Student: The target is a ParE-like toxin of a type II ParDE toxin-antitoxin system from Bacteroidota: MIVFDFELNYFEEVERDIDEAKLWYYEQSPDTDLEERFAKAIKEIILKIQKNPFIYSPIFKNIRIAHPKIFPYGVHFYIEEDIKQITIVAILHNKQDRTKLKKRL

The starting minibinder is: NEKLREDLKELFNFMYREYKENFPDEDPEKFKDALAAVFAAALDGASSEELEAIAAEKAVDADIMDMLTLAIIWIEMFRRLAKREEEKQ

Folding the sequences together gives this model.
Amino acid sequence: MIVFDFELNYFEEVERDIDEAKLWYYEQSPDTDLEERFAKAIKEIILKIQKNPFIYSPIFKNIRIAHPKIFPYGVHFYIEEDIKQITIVAILHNKQDRTKLKKRL
Amino acid sequence: NEKLREDLKELFNFMYREYKENFPDEDPEKFKDALAAVFAAALDGASSEELEAIAAEKAVDADIMDMLTLAIIWIEMFRRLAKREEEKQ
Repeated sequence: MIVFDFELNYFEEVERDIDEAKLWYYEQSPDTDLEERFAKAIKEIILKIQKNPFIYSPIFKNIRIAHPKIFPYGVHFYIEEDIKQITIVAILHNKQDRTKLKKRL
Repeated sequence: NEKLREDLKELFNFMYREYKENFPDEDPEKFKDALAAVFAAALDGASSEELEAIAAEKAVDADIMDMLTLAIIWIEMFRRLAKREEEKQ
């Protein structure tokens, strides 16, 4: 098993991205653990990225997206191999239901 | 920075192509006009906050605003990569 020792770094806006999504899930189901399950799924996918970020093929140049299970979000990141850093730039909703959008983005 | 300028030009073309593929029944010129305004300001050195303000002014609907937000995030990524590259020299 290949395990990389990449250090995680985050854009300033990522905390806001997570907080906004958690609030939305709380508002949809305040009496359930959906908000907590979302937060756990994000933590799990970020750990997967950290362990082997290269399994997520670039969509354009340095840009990579990883998707947690169940939740329709993408974790956008890039790798700096020479300094062994991964930077998480955004956690965004996939927008799957917009008009004729099929599977892009 | 010449590399940054090239990366942003390629990103512009990528984002325009993605819009046309995701919204084939829409007039792509409304997105292109907004995207061009954001990218022109980015090439002139506008901050991410200034780019967001331009996007909010030019976006005619939520789909365009969402794609401009993505573009601004990736512009910031390319800016950080270019700055780091300059520091290695």

Where do they meet?

Tutor: Binder helix 1 lies against target loop residues Phe60 and Lys61. Helix 4 covers a largely hydrophobic patch, including target Phe11, Ile63, Tyr78 and Val89, and reaches the acidic Glu80 and Asp82. All structures and binding effects here are computed, not measured.

Student: What does the first step, p.Leu70Thr + p.Arg84Ile, do to the binder?

Tutor: Predicted binding is stronger, making this the running best. On helix 4, Thr70 keeps leucine's contact with target Leu92. Ile84 gives up salt bridges to target Glu80 and Asp82, while binder Trp74 gains a hydrogen bond to target His76. Neither change can be credited separately.

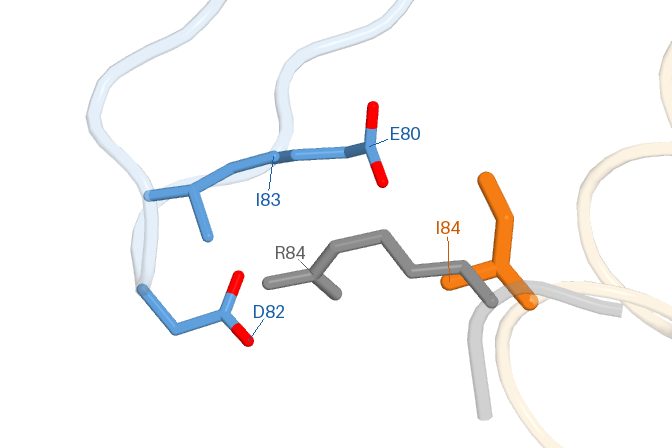
Binder p.Arg84Ile, old side chain gray and new orange, with target Glu80, Asp82 and Ile83 in blue. Here and below, any dashes link polar atoms that lie close in one sampled model; some don't hold up in repeat predictions, and the text doesn't count them.

Student: And p.Asp66Ser + p.Phe78Leu + p.Arg80Ala?

Tutor: A large predicted loss, with no reliable placement of the binder. Asp66 has no steady partner, but Phe78 packs against target Phe60, Lys61 and Ile63, and Arg80 against target Phe11. Trimming both may remove too much of helix 4's contact surface.

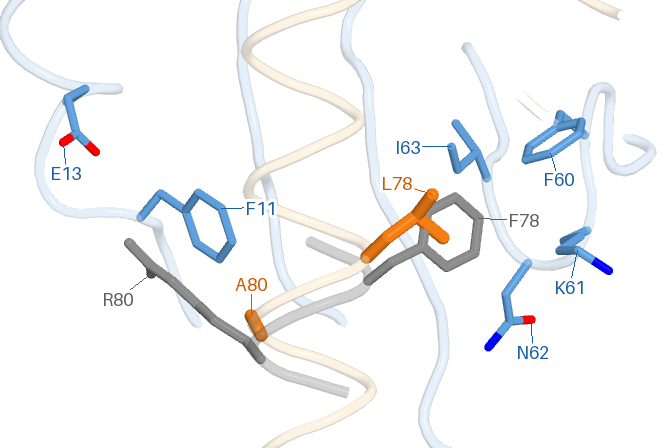
p.Phe78Leu and p.Arg80Ala with target Phe11, Phe60, Lys61 and Ile63.

Student: What about p.Met77Ala?

Tutor: It is expected to enhance affinity, and it is kept. Midway along helix 4, alanine retains target Tyr78 and Val89 but loses Phe11 and Ile63. Binder Ile73, Trp74 and Glu76 all gain contacts, suggesting that a small side chain lets the helix settle better.

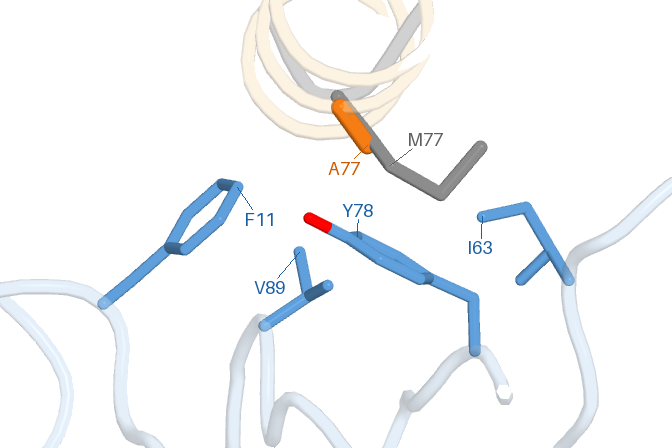
p.Met77Ala among target Phe11, Ile63, Tyr78 and Val89.

Student: How does p.Ala77His + p.Lys88Met fare?

Tutor: It ranks far lower, and its pose is uncertain. A rigid, polar ring may fit poorly where alanine meets target Tyr78 and Val89, and methionine cannot replace lysine's salt bridge to target Asp82. Either could be responsible.

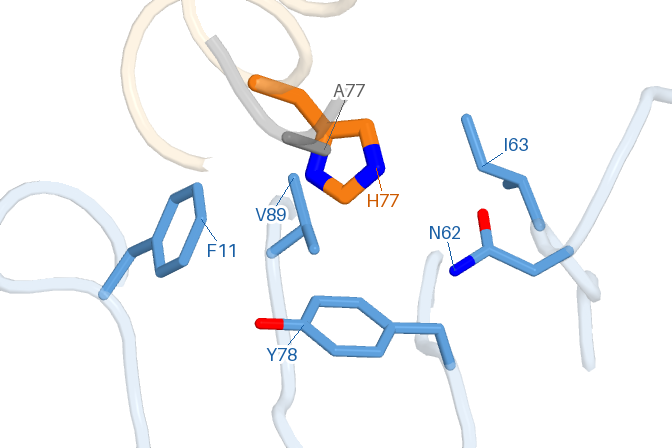
p.Ala77His near target Ile63, Tyr78 and Val89.

Student: And p.Arg80His?

Tutor: Predicted binding is much weaker. Histidine still touches target Phe11 but lacks arginine's salt bridge to target Glu12, and binder Glu76 also leaves Phe11. Arginine's reach and charge probably both matter.

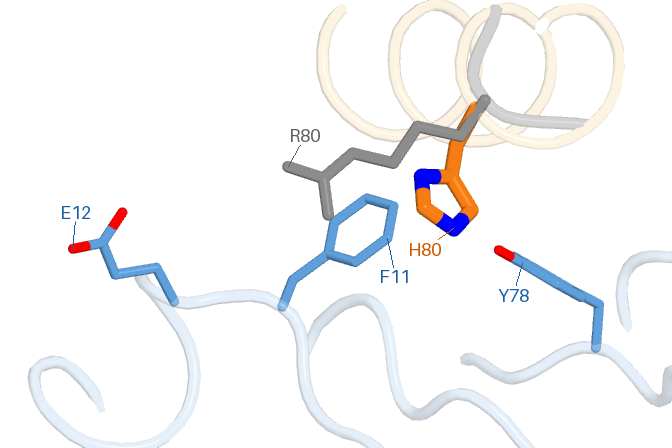
p.Arg80His beside target Phe11, Glu12 and Tyr78.

Student: What comes of p.Leu11Thr + p.Glu76Leu?

Tutor: The pair is expected to hurt greatly. Thr11 on helix 1 still meets target Phe60, but Leu76 only grazes target Phe11, where glutamate rests. Binder Glu10, Thr70 and Trp74 lose packing too, so the effect spans both helices.

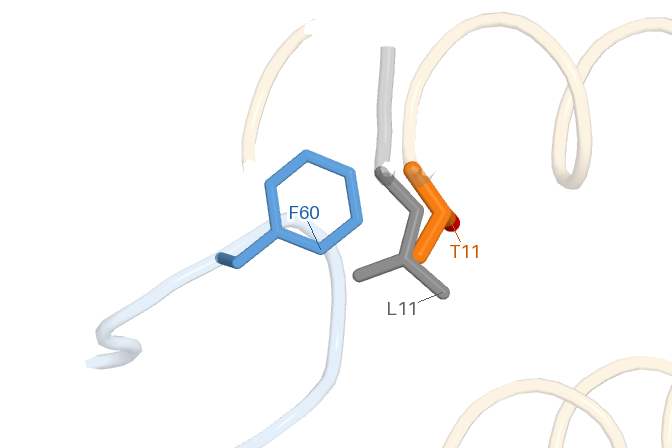
p.Leu11Thr next to target Phe60.

Student: And p.Leu11Tyr alone?

Tutor: It ranks lower. Tyrosine keeps the contact with target Phe60, but packing is lost between binder Glu10 and target Lys61, and between binder Leu81 and target Glu80. The larger ring may disturb the fit.

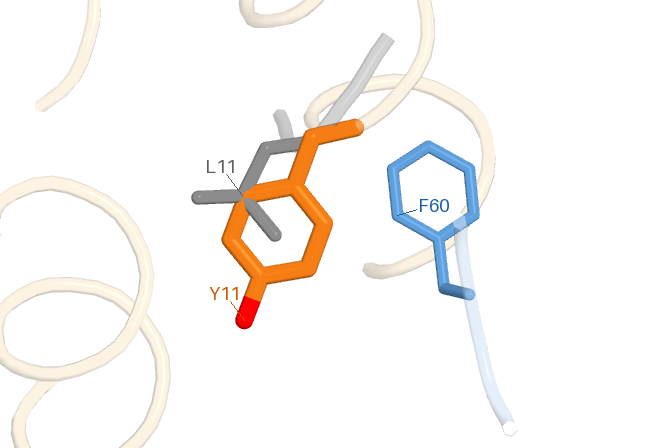
p.Leu11Tyr with target Phe60.

Student: What does p.Arg80Trp do?

Tutor: It is expected to reduce affinity sharply. Tryptophan loses both target Phe11 and Glu12, merely brushing target Tyr78. As with histidine, a ring seems a poor substitute for a flexible, charged chain.

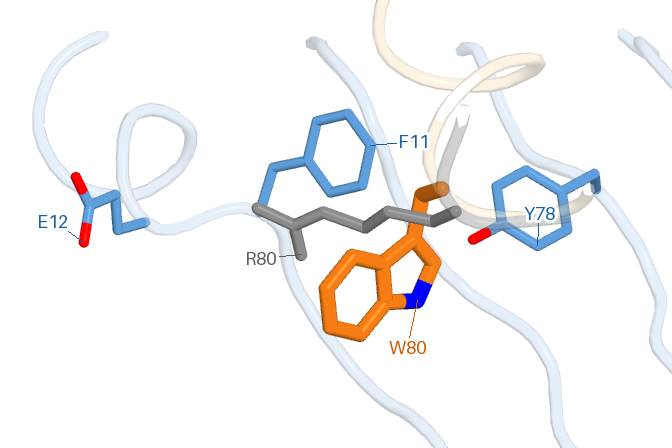
p.Arg80Trp near target Phe11, Glu12 and Tyr78.

Student: How about p.Leu11His + p.Asn22Glu + p.Ile84Arg?

Tutor: It ranks far lower, without a dependable pose. Binder Asn22 and Ile84 only skim target Lys95 and Glu80, respectively. Putting polar histidine against target Phe60 is a plausible cause, though this step doesn't isolate it.

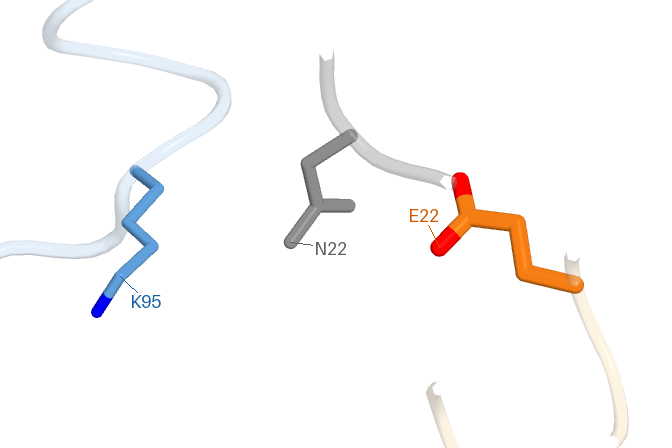
p.Asn22Glu near target Lys95, with the variant laid onto the earlier design's pose.

Student: And p.Ile84Arg by itself?

Tutor: A predicted gain, and the new running best. Restoring arginine near the end of helix 4 recovers salt bridges to target Glu80 and Asp82, plus packing against Ile83. This points to the other changes as the previous step's problem.

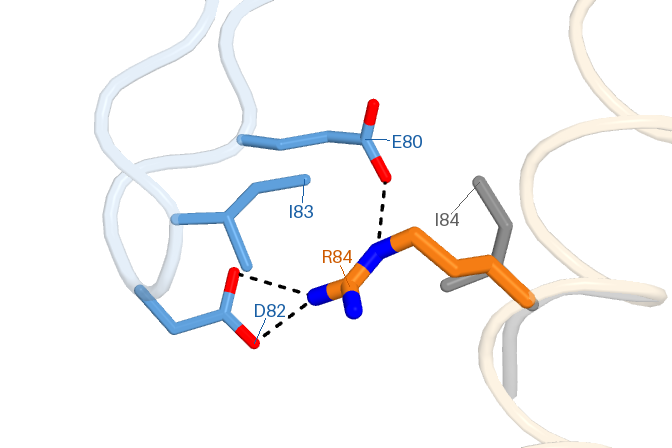
p.Ile84Arg with target Glu80, Asp82 and Ile83.

Student: What happens with p.Trp74Met?

Tutor: Predicted binding is far weaker. Tryptophan spans target Ile59, Phe60, Ile63 and His76, hydrogen bonding to the last. Methionine keeps only Ile63, presumably because it has neither the broad ring nor its hydrogen-bond donor.

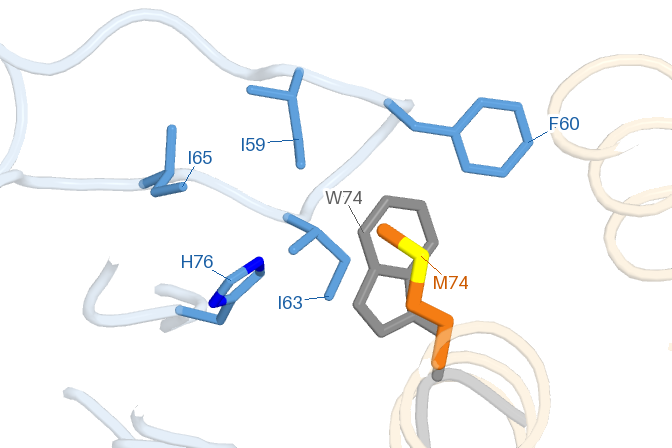
p.Trp74Met among target Ile59, Phe60, Ile63 and His76.

Student: And p.Ile73Ala + p.Glu76Arg + p.Leu81Gln?

Tutor: Together they are expected to help, and all are carried forward. Arg76 keeps target Phe11 and adds a salt bridge to Glu13, despite lying near target Arg16, which now pairs with binder Glu52. Gln81 hydrogen bonds to target Asn62, where leucine only packs. Ala73 largely withdraws from target Val89, Ala90 and Leu92. The new polar pairings may outweigh that lost packing.

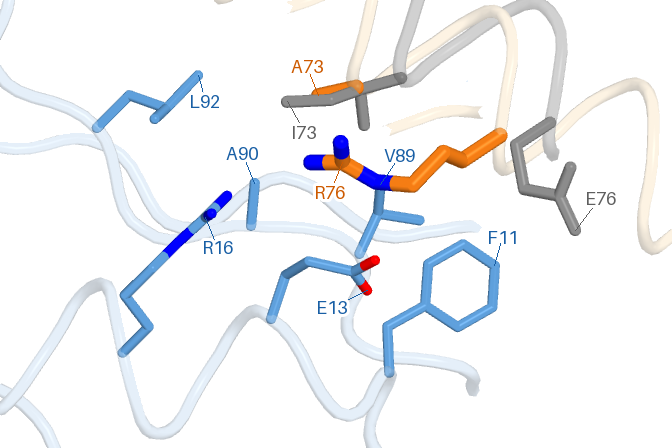
p.Ile73Ala and p.Glu76Arg with target Phe11, Glu13, Arg16, Val89, Ala90 and Leu92.

Student: What of p.Glu21Lys + p.Asp66Ser + p.Gln81Leu?

Tutor: Predicted binding is about the same, so the running best stays. Binder positions 21 and 66 have little or no contact either way. Leu81 trades the hydrogen bond for packing against target Asn62 and Glu80, perhaps an even exchange.

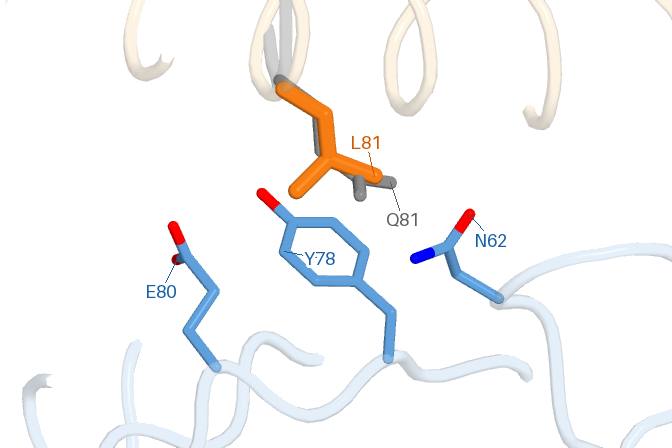
p.Gln81Leu beside target Asn62, Tyr78 and Glu80.

Student: And p.Glu10Phe?

Tutor: The predicted loss is large. Helix 1 loses a salt bridge to target Lys61, and the binder shifts. Phe10 touches target Phe60, but binder Leu11 and Trp74 no longer do. The acid may help hold the binder in register.

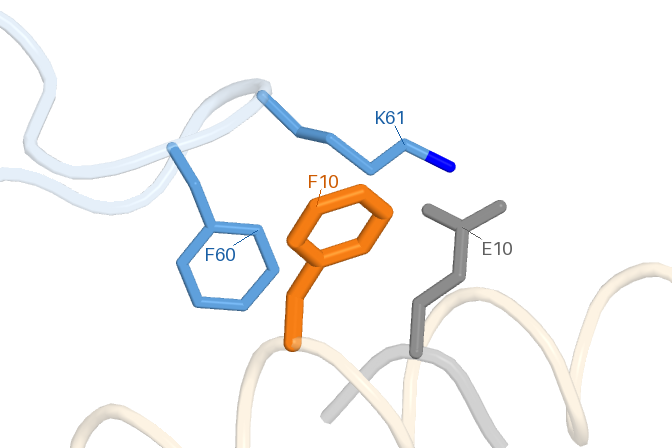
p.Glu10Phe with target Phe60 and Lys61.

Student: How does p.Leu11Gln + p.Glu18Gln + p.Phe78Met compare?

Tutor: It ranks much lower, and no trustworthy pose emerges. Binder Glu18 has no steady partner, whereas Leu11 and Phe78 both rest on target Phe60. Disrupting that hydrophobic cluster is the likelier explanation.

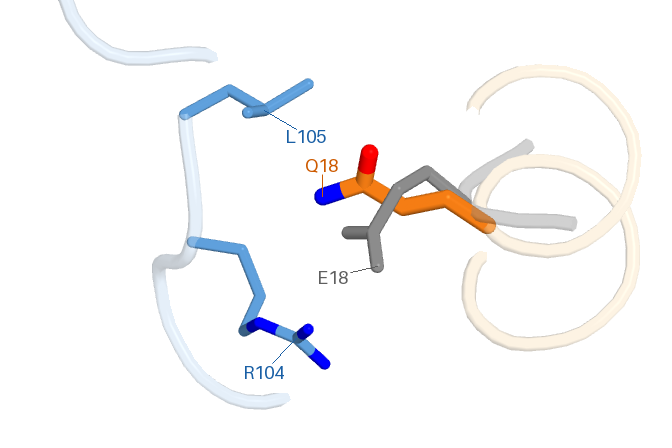
p.Glu18Gln with target Arg104 and Leu105, the variant overlaid on the earlier design's pose.

Student: What about p.Asp66Glu?

Tutor: Expected affinity is essentially unchanged, and the change is not kept. Aspartate hardly reaches target Lys95, while the longer glutamate hydrogen bonds to its backbone and to target His93. The contacts don't explain why this brings no gain.

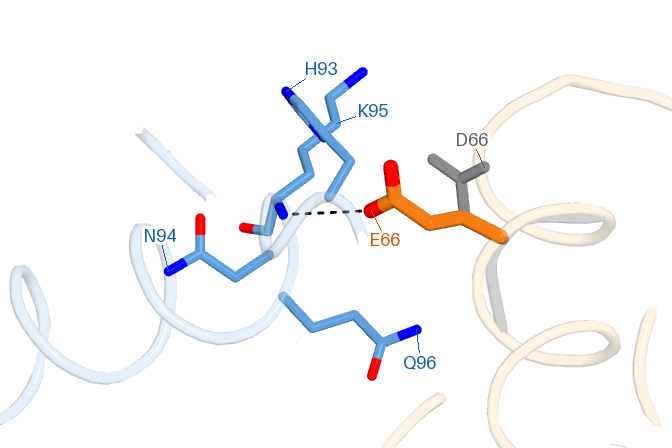
p.Asp66Glu near target His93 and Lys95.

Student: And p.Glu10Asp?

Tutor: It ranks about level, so glutamate stays. Aspartate preserves the packing against target Phe60 and Lys61 and the salt bridge, suggesting that charge matters more than length here.

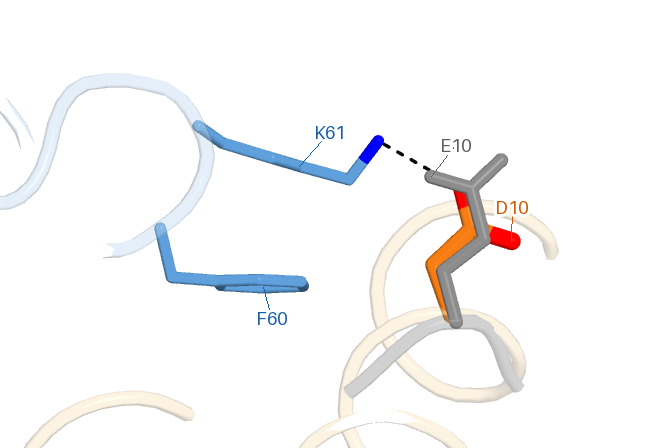
p.Glu10Asp beside target Phe60 and Lys61.

Student: What does p.Arg84Thr do?

Tutor: Predicted binding hardly moves, and arginine is retained. Threonine loses the salt bridges to target Glu80 and Asp82, just grazing the former. Since arginine outranks isoleucine in an earlier background, those bridges alone cannot explain this position.

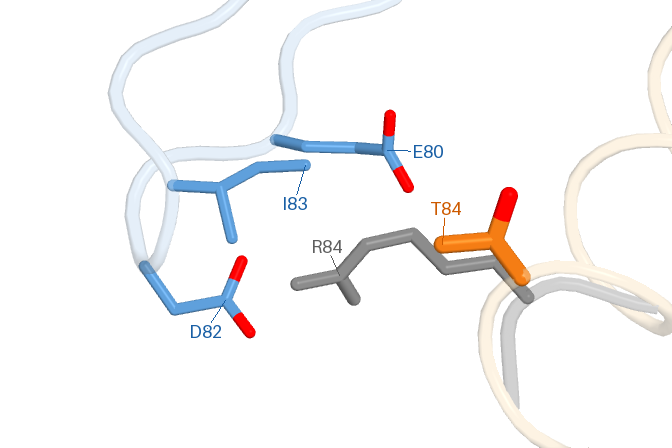
p.Arg84Thr with target Glu80, Asp82 and Ile83.

Student: Which design is best overall?

Tutor: The one carrying p.Leu70Thr + p.Ile73Ala + p.Glu76Arg + p.Met77Ala + p.Leu81Gln. It ranks far higher than the start, with a confidently predicted interface: NEKLREDLKELFNFMYREYKENFPDEDPEKFKDALAAVFAAALDGASSEELEAIAAEKAVDADIMDMLTTAIAWIRAFRRQAKREEEKQ

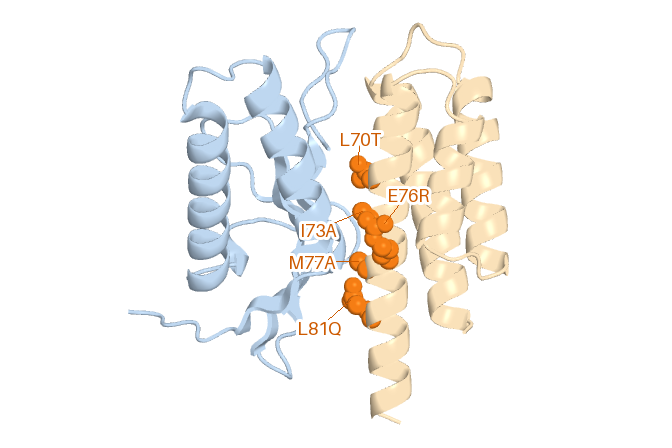
The final complex, target pale blue and binder pale orange, with side chains that differ from the start as orange spheres.

Student: So what does this target want from a binder?

Tutor: The predictions favor a hydrophobic cluster of binder Leu11, Trp74 and Phe78 around target Phe60, with an acid at binder position 10 facing target Lys61. Along helix 4, they favor small Ala77 over target Tyr78 and Val89, and long, charged Arg80 against target Phe11. Binder Arg76 and Arg84 complement the target's acidic edges, though the first is supported only in combination and threonine can replace the second. Binder positions 66 and 81 appear tolerant.

They disfavor rings at binder position 80, phenylalanine at 10, tyrosine at 11 and methionine at 74. Polar residues at 11, histidine at 77 and losing the ring at 78 also look risky, though each appears only alongside other changes.